An arginine stands out from one strand of the target, offering a positive charge to whatever lies alongside it. The target is a conserved domain protein from [Ruminococcus] torques, possibly a single domain of it, and the binder is a 93-residue minibinder.

Target sequence: MYTDTKTVGRKFELKAIMDNTSAYVDIEVNGELVRVKGKLAEGETFVLDTAKLTAKVVDSDTGETIRNGLSQLDELVFPELNPGGNEVLVSVSSAVFTELTIRGRSR

Starting binder: GPDIRIRFGADNLNKVTLKIEVDGKEIEFVIRRDEDTDEVTVYRVVNGVETEVDAKDYKIDVEYKDGELEIRINLDIDHWRRIIAADLAALNQ

Computed backbone of the complex, before any changes:
């Protein structure tokens, strides 16, 4: 029934409006904490790419890179998704209209 | 503790279980992809029984394209509190 096929997380994307330099969204993936902090505007998406090990802010409509996102991370952590069960814990401070997208594929 | 806990699991992309927990209260879904058509359908799960739902009623959006499954989840905590409370109250009658 189940095989050795692994679901591989490729990207975590965050849409939020964070107007305050003290604003953050904490995303803890299987015990590894990613804090996205500082300012993020409507129409911007923060993208953490676990395959390429990059962090970017992109235009939400076009996908084009607006700026490097590394300065908006407390630590450079690229969480790994497990083939079976995964747990993501989210905490939000001074952010509105938040939305998290998780992209994965089988290998 | 966390404001929202999201649990999901899949051995393959044809069936993904998804649970969202706020304030110790949980709502469970199953996301199924038809292997022949790539059509994705979302079900609410109660006591092991799946009932098809419109994911947008829960502010969840699921798409399959280019070999990837995308799950988009709104993180408005007050929305989830209201949805889970109302959903569970209706099911406990």
């Amino acid at each position: 029934m189940y095989t050795d096929t692994k679901t591989v997380g490729r990207k975590f994307e965050l849409k939020a409006i964070m107007d305050n330099t003290s604003a953050y969204v904490d995303i803890e993936v299987n015990g590894e904490l990613v804090r996205v902090k500082g300012k993020l505007a409507e129409g911007e998406t923060f993208v953490l790419d676990t395959a390429k090990l990059t962090a970017k802010v992109v235009d939400s409509d076009t996908g084009e890179t607006i700026r490097n996102g590394l300065s908006q991370l407390d630590e450079l952590v690229f969480p790994e998704l497990n083939p079976g069960g995964n747990e993501v814990l989210v905490s939000v401070s001074s952010a509105v209209f938040t939305e998290l997208t998780i992209r994965g594929r089988s290998r | 503790g966390p404001d929202i806990r999201i649990r999901f699991g899949a051995d393959n992309l044809n069936k993904v279980t998804l649970k969202i927990e706020v304030d110790g209260k949980e709502i469970e879904f199953v996301i199924r992809r038809d292997e022949d058509t790539d059509e994705v359908t979302v079900y609410r799960v109660v006591n092991g029984v799946e009932t098809e739902v419109d994911a947008k009623d829960y502010k969840i959006d699921v798409e399959y394209k280019d070999g990837e499954l995308e799950i988009r989840i709104n993180l408005d905590i007050d929305h989830w509190r209201r949805i889970i409370a109302a959903d569970l109250a209706a099911l406990n009658q």

Every structure and outcome here comes from computer prediction of the interface, and none is measured.

That arginine is the target's Arg103, which forms a salt bridge with the binder's Glu70. The starting binder pairs backbones with two target strands: its first strand runs along Asn86 to Val90, and its seventh along Leu100 to Gly104. Each variant makes one substitution in the best design so far.

## Pro2 to Leu

Q: Is Pro2 to Leu a neutral change for predicted binding?

A: No, it is predicted to be detrimental. Pro2, just before the binder's first strand, rests against the target's Leu89. Leucine gives up that contact and forms a backbone hydrogen bond with the target's Val92. Proline's rigid ring may suit this end better, and it stays.

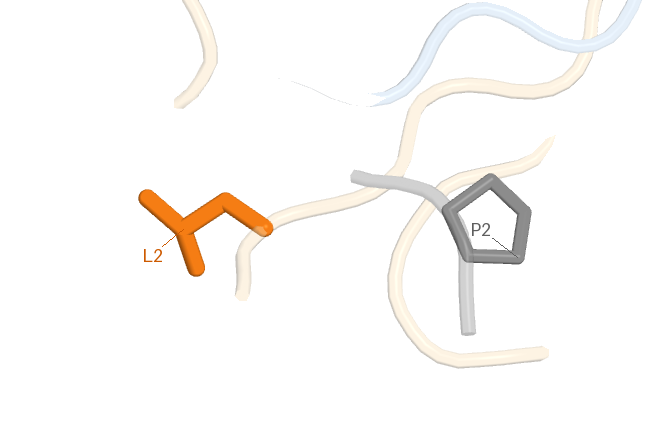
Pro2 to Leu, with the old binder laid onto the new pose, the old side chain gray and the new one orange; target residues, blue in the close-ups, are too distant to appear here. Here and below, any dashes link polar atoms that lie close in one sampled model; a bond that most other predictions lack is treated as absent in the text.

## Arg72 to Lys

Q: Does Arg72 to Lys improve or worsen modelled binding?

A: It improves it in the model, and Lys72 is carried forward. Both side chains reach from the binder's seventh strand to the target's Glu99 and Thr101, keeping a positive charge near the glutamate. The binder's Ala10 also gains a backbone hydrogen bond with the target's Gly84, but the unchanged local contacts do not explain lysine's advantage.

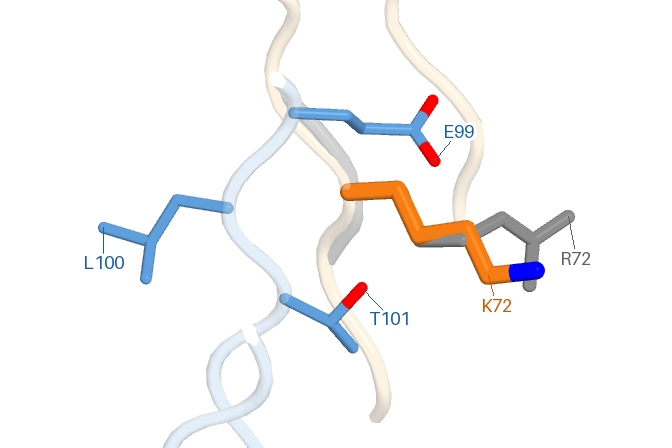
Arg72 to Lys beside the target's Glu99, Leu100 and Thr101.

## Leu69 to Thr

Q: Would Leu69 to Thr be a gain or a loss for predicted binding?

A: A predicted loss, so leucine remains. Either residue pairs its backbone with the target's Gly104, but with threonine the binder's Glu68 loses contact with the target's Arg103. The larger, nonpolar leucine may help position this end of the seventh strand.

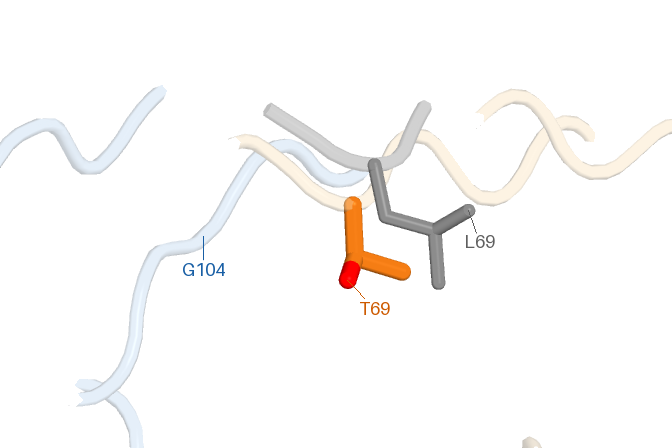
Leu69 to Thr beside the target's Gly104.

## Asp3 to Leu

Q: Does Asp3 to Leu weaken computed binding?

A: Yes, the computation says it does, and aspartate is kept. On the binder's first strand, Asp3 pairs with the target's Val90, touches Ser91 and hydrogen bonds to the backbone of Val92. Leucine only leans on the target's Leu89. Its side chain cannot form hydrogen bonds, which probably accounts for part of the loss.

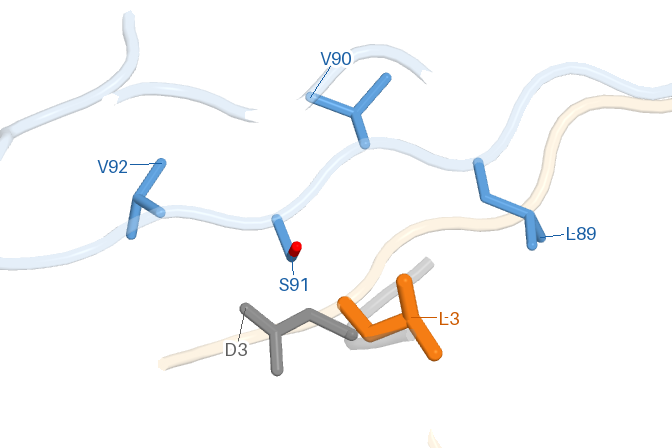
Asp3 to Leu with the target's Leu89, Val90, Ser91 and Val92.

## Glu70 to Asp

Q: Does Glu70 to Asp improve the modelled fit with the target?

A: No, predicted binding worsens, and Glu70 stays. Aspartate keeps the contacts with the target's Thr101 and Arg103, salt bridge included, and the binder's Glu68 even gains a bridge to the target's Arg105. The contacts give no clear reason, though a side chain one carbon shorter may reach its partner less comfortably.

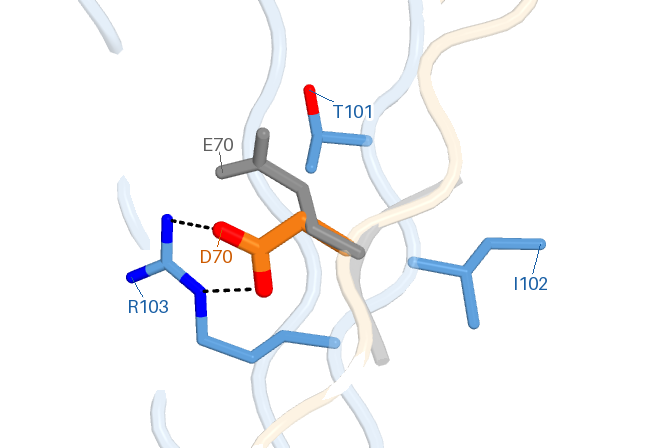
Glu70 to Asp opposite the target's Thr101, Ile102 and Arg103.

## Lys72 to Leu

Q: How does the Lys72 to Leu variant compare with the best design so far in predicted affinity?

A: It falls far short in the prediction, and lysine is retained. Lysine lies against the target's Glu99 and Thr101, while leucine makes no lasting contact with the target. Lacking both reach and charge, it seems poorly matched to this polar patch.

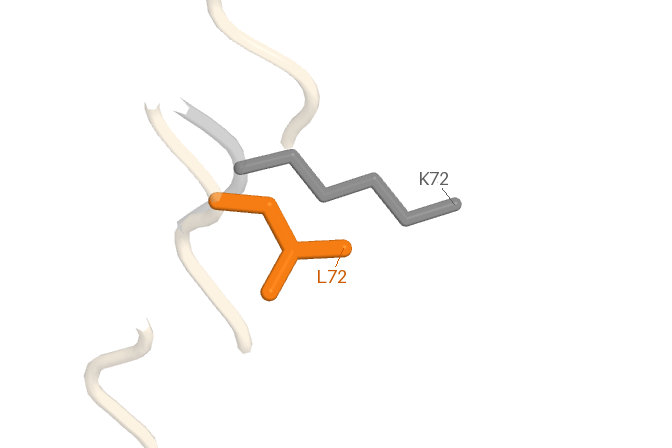
Lys72 to Leu, with the old binder laid onto the new pose and no target residue near enough to show.

## Pro2 to Lys

Q: Is Pro2 to Lys neutral as far as modelled binding goes?

A: No, it is modelled as harmful, so proline stays. Lysine loses the contact with the target's Leu89 and only grazes Val90, Ser91 and Val92. Next door, the binder's Asp3 trades its hydrogen bonds with Val90 and Val92 for one to Ser91. As with leucine, extra flexibility may unsettle the start of the strand.

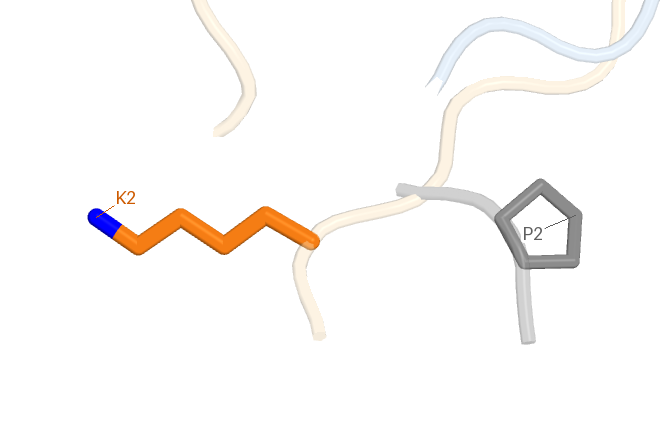
Pro2 to Lys, with the old binder laid onto the new pose and no target residue in range.

## Ile71 to Asn

Q: Is Ile71 to Asn expected to improve or worsen binding?

A: It is expected to worsen it, and isoleucine remains. Ile71 pairs its backbone with the target's Ile102. With asparagine the pose shifts: position 71 pairs with the target's Gly104, and the binder's Glu68 forms a salt bridge with the target's Arg107. A nonpolar residue that favors strands probably helps hold the original alignment.

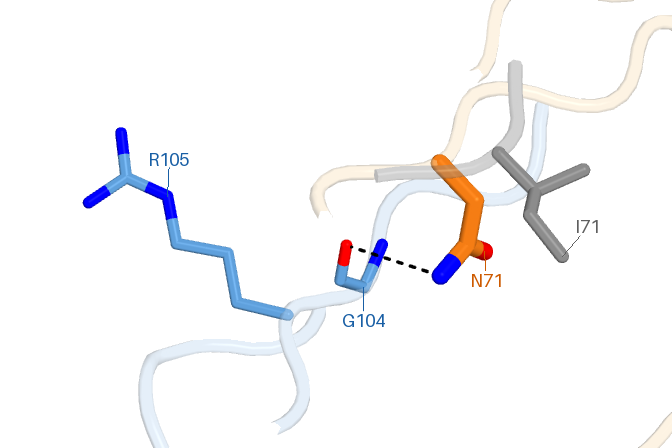
Ile71 to Asn with the target's Gly104 and Arg105, the old binder laid onto the new pose.

## Leu18 to Ile

Q: Would Leu18 to Ile be a gain or a loss in computed binding?

A: A computed gain, and Ile18 joins Lys72 in the best design so far. Position 18, on the binder's second strand, has no stable target contact in either form, yet the pose shifts. The first strand slides two residues along the target: the binder's Pro2 moves from Leu89 to Ser91, and its Asp3 pairs with Val92 instead of Val90, adding a hydrogen bond to the backbone of Ser94. The effect is presumably indirect, through the binder's own packing.

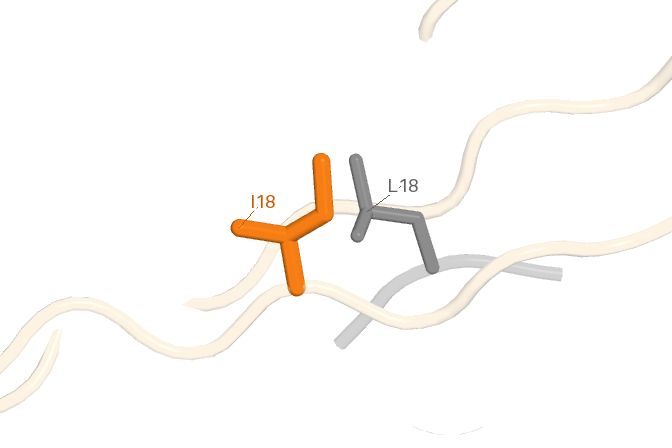
Leu18 to Ile, with no target residue close enough to draw.

## Asp76 to Asn

Q: Does Asp76 to Asn weaken predicted binding?

A: Yes, by a large predicted margin, so aspartate stays. This binder loop residue only brushes the target's Thr98, and asparagine makes no steady contact. The binder's Leu75 loses touch with the target's Val92, as does its Val16 with the target's Val8. The charge may help shape the loop, but the contacts hardly explain so large a drop.

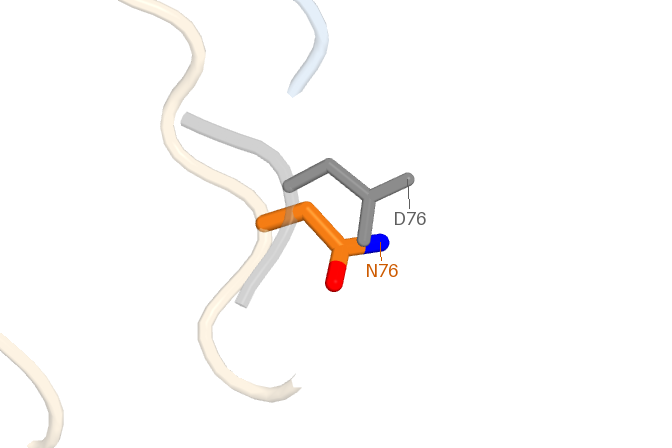
Asp76 to Asn, with no target residue within drawing distance.

## Ala10 to Thr

Q: Does Ala10 to Thr improve complementarity in the model?

A: No, modelled binding becomes much worse, and alanine is kept. On the binder's first strand, Ala10 touches the target's Thr7 and pairs with Asn86. Threonine keeps the former contact but loses the backbone bond, while the binder's Phe8 comes away from the target's Leu100. A branched side chain may be too bulky here.

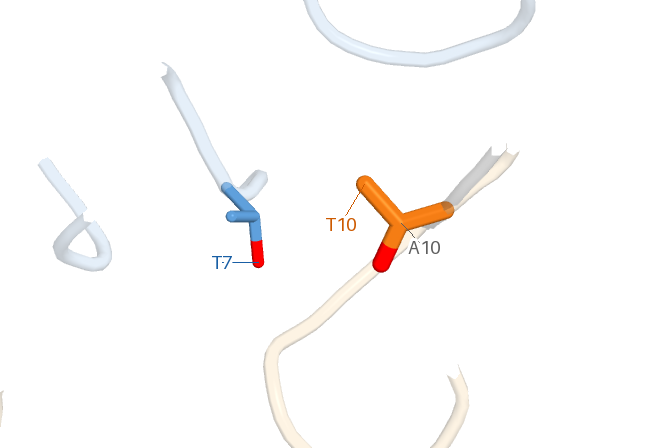
Ala10 to Thr near the target's Thr7, with the old binder laid onto the new pose.

## Lys72 to Ile

Q: Where does the Lys72 to Ile variant stand in expected affinity?

A: It is expected to lie far below the best design so far, which keeps lysine. Isoleucine still touches the target's Thr101 but loses Glu99, and the pose shifts. Together with the leucine result, this suggests that the position needs a long, positively charged side chain.

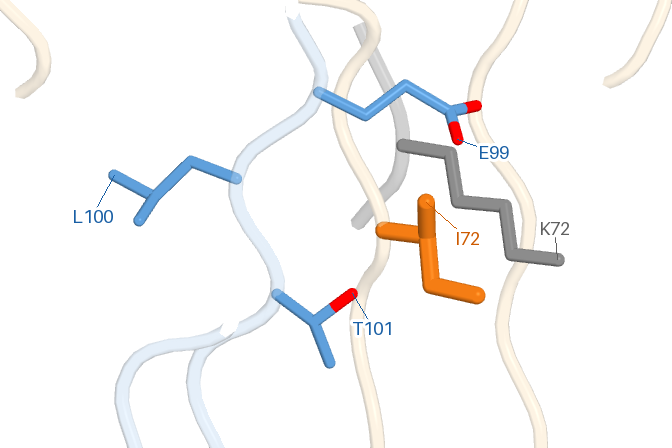
Lys72 to Ile opposite the target's Glu99, Leu100 and Thr101.

## Leu75 to Ile

Q: Is Leu75 to Ile a neutral change in the prediction?

A: No, it is predicted to be highly detrimental, and leucine stays. From a binder loop, Leu75 nestles against the target's Val92, Phe97, Thr98, Glu99 and Leu100. Isoleucine loses Val92 and Phe97 and touches Val90, while the binder's first strand slips back toward its starting alignment. Branching closer to the backbone apparently fits this largely nonpolar site less well.

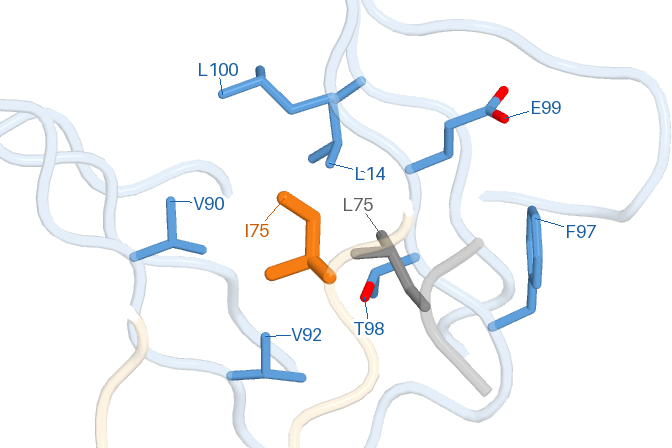
Leu75 to Ile among the target's Leu14, Val90, Val92 and Phe97 to Leu100.

## Leu75 to Lys

Q: Does Leu75 to Lys make computed binding better or worse?

A: Far worse in the computation, so Leu75 remains. Lysine keeps the backbone bond with the target's Thr98 but none of leucine's packing. The pose shifts, returning the binder's Asp3 to the target's Val90. A charge is probably unwelcome among these nonpolar side chains.

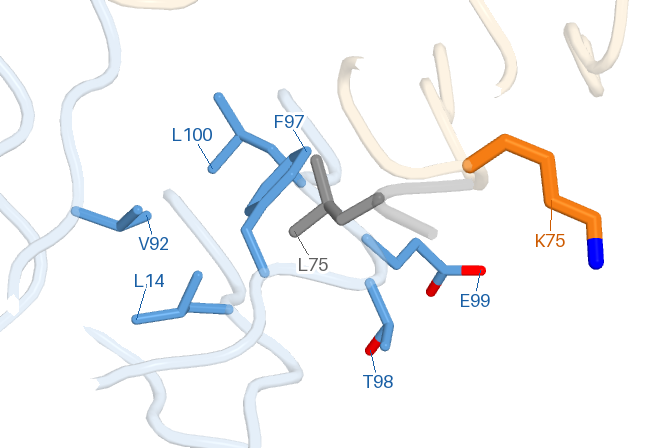
Leu75 to Lys with the target's Leu14, Val92 and Phe97 to Leu100.

## Asp11 to Arg

Q: Would Asp11 to Arg be a gain or a loss for modelled binding?

A: A large modelled loss, and aspartate is retained. In the loop after the binder's first strand, Asp11 sits against the target's Gly85, whereas arginine merely skims the target's Asp4. The binder's Phe8 also loses its contact with the target's Leu100. Size and charge change together, so either could be responsible.

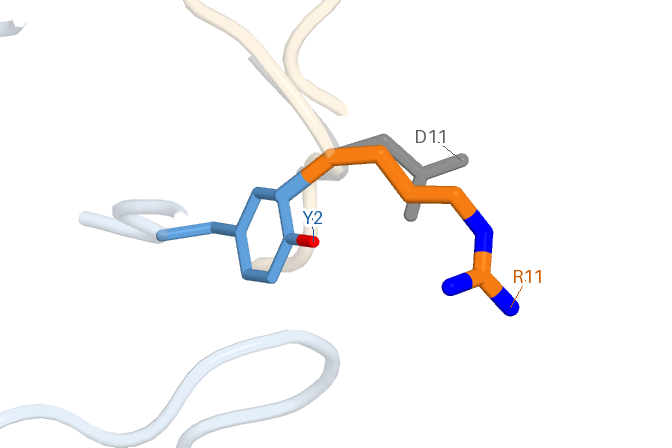
Asp11 to Arg near the target's Tyr2, with the old binder laid onto the new pose.

## Glu70 to Asp, with Ile18 present

Q: Does Glu70 to Asp weaken predicted binding in this background?

A: Yes, it is again predicted to, and glutamate stays. Aspartate keeps the salt bridge with the target's Arg103 but this time loses the packing against Thr101 and Arg103. Both variants suggest that length matters along with charge.

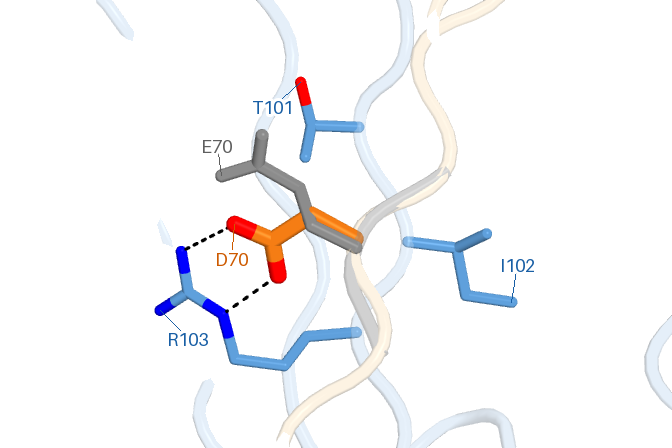
Glu70 to Asp in the Ile18 design, beside the target's Thr101, Ile102 and Arg103.

## What the target wants

The best design overall carries Arg72 to Lys and Leu18 to Ile. Its interface is confidently modelled, and its predicted binding is far better than that of the starting binder.

Final binder: GPDIRIRFGADNLNKVTIKIEVDGKEIEFVIRRDEDTDEVTVYRVVNGVETEVDAKDYKIDVEYKDGELEIKINLDIDHWRRIIAADLAALNQ

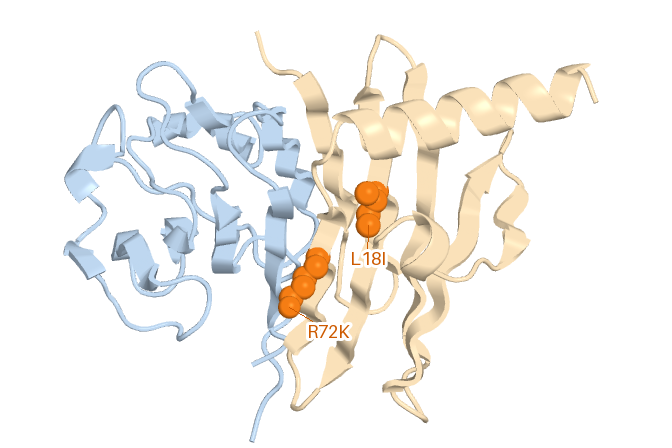
The whole final complex, with the target pale blue, the binder pale orange and the side chains that differ from the start as orange spheres.

The predictions favor a binder that pairs backbones along both target strands, Asn86 to Val92 and Leu100 to Gly104. Among binder side chains, they favor leucine at 75 against the target's Val92 and Phe97, lysine at 72 beside Glu99, and glutamate at 70 facing Arg103. The binder's Phe8 also packs against the target's Val88, Leu100 and Ile102, though no variant tests it.

In support, they favor a rigid Pro2, a hydrogen-bonding Asp3, a small Ala10, nonpolar Leu69 and Ile71, aspartates at 11 and 76, and Ile18 away from the interface. They argue against branched nonpolar residues at 72, a shorter acid at 70, added bulk at 10 or 11, and either a charge or a differently branched side chain at 75.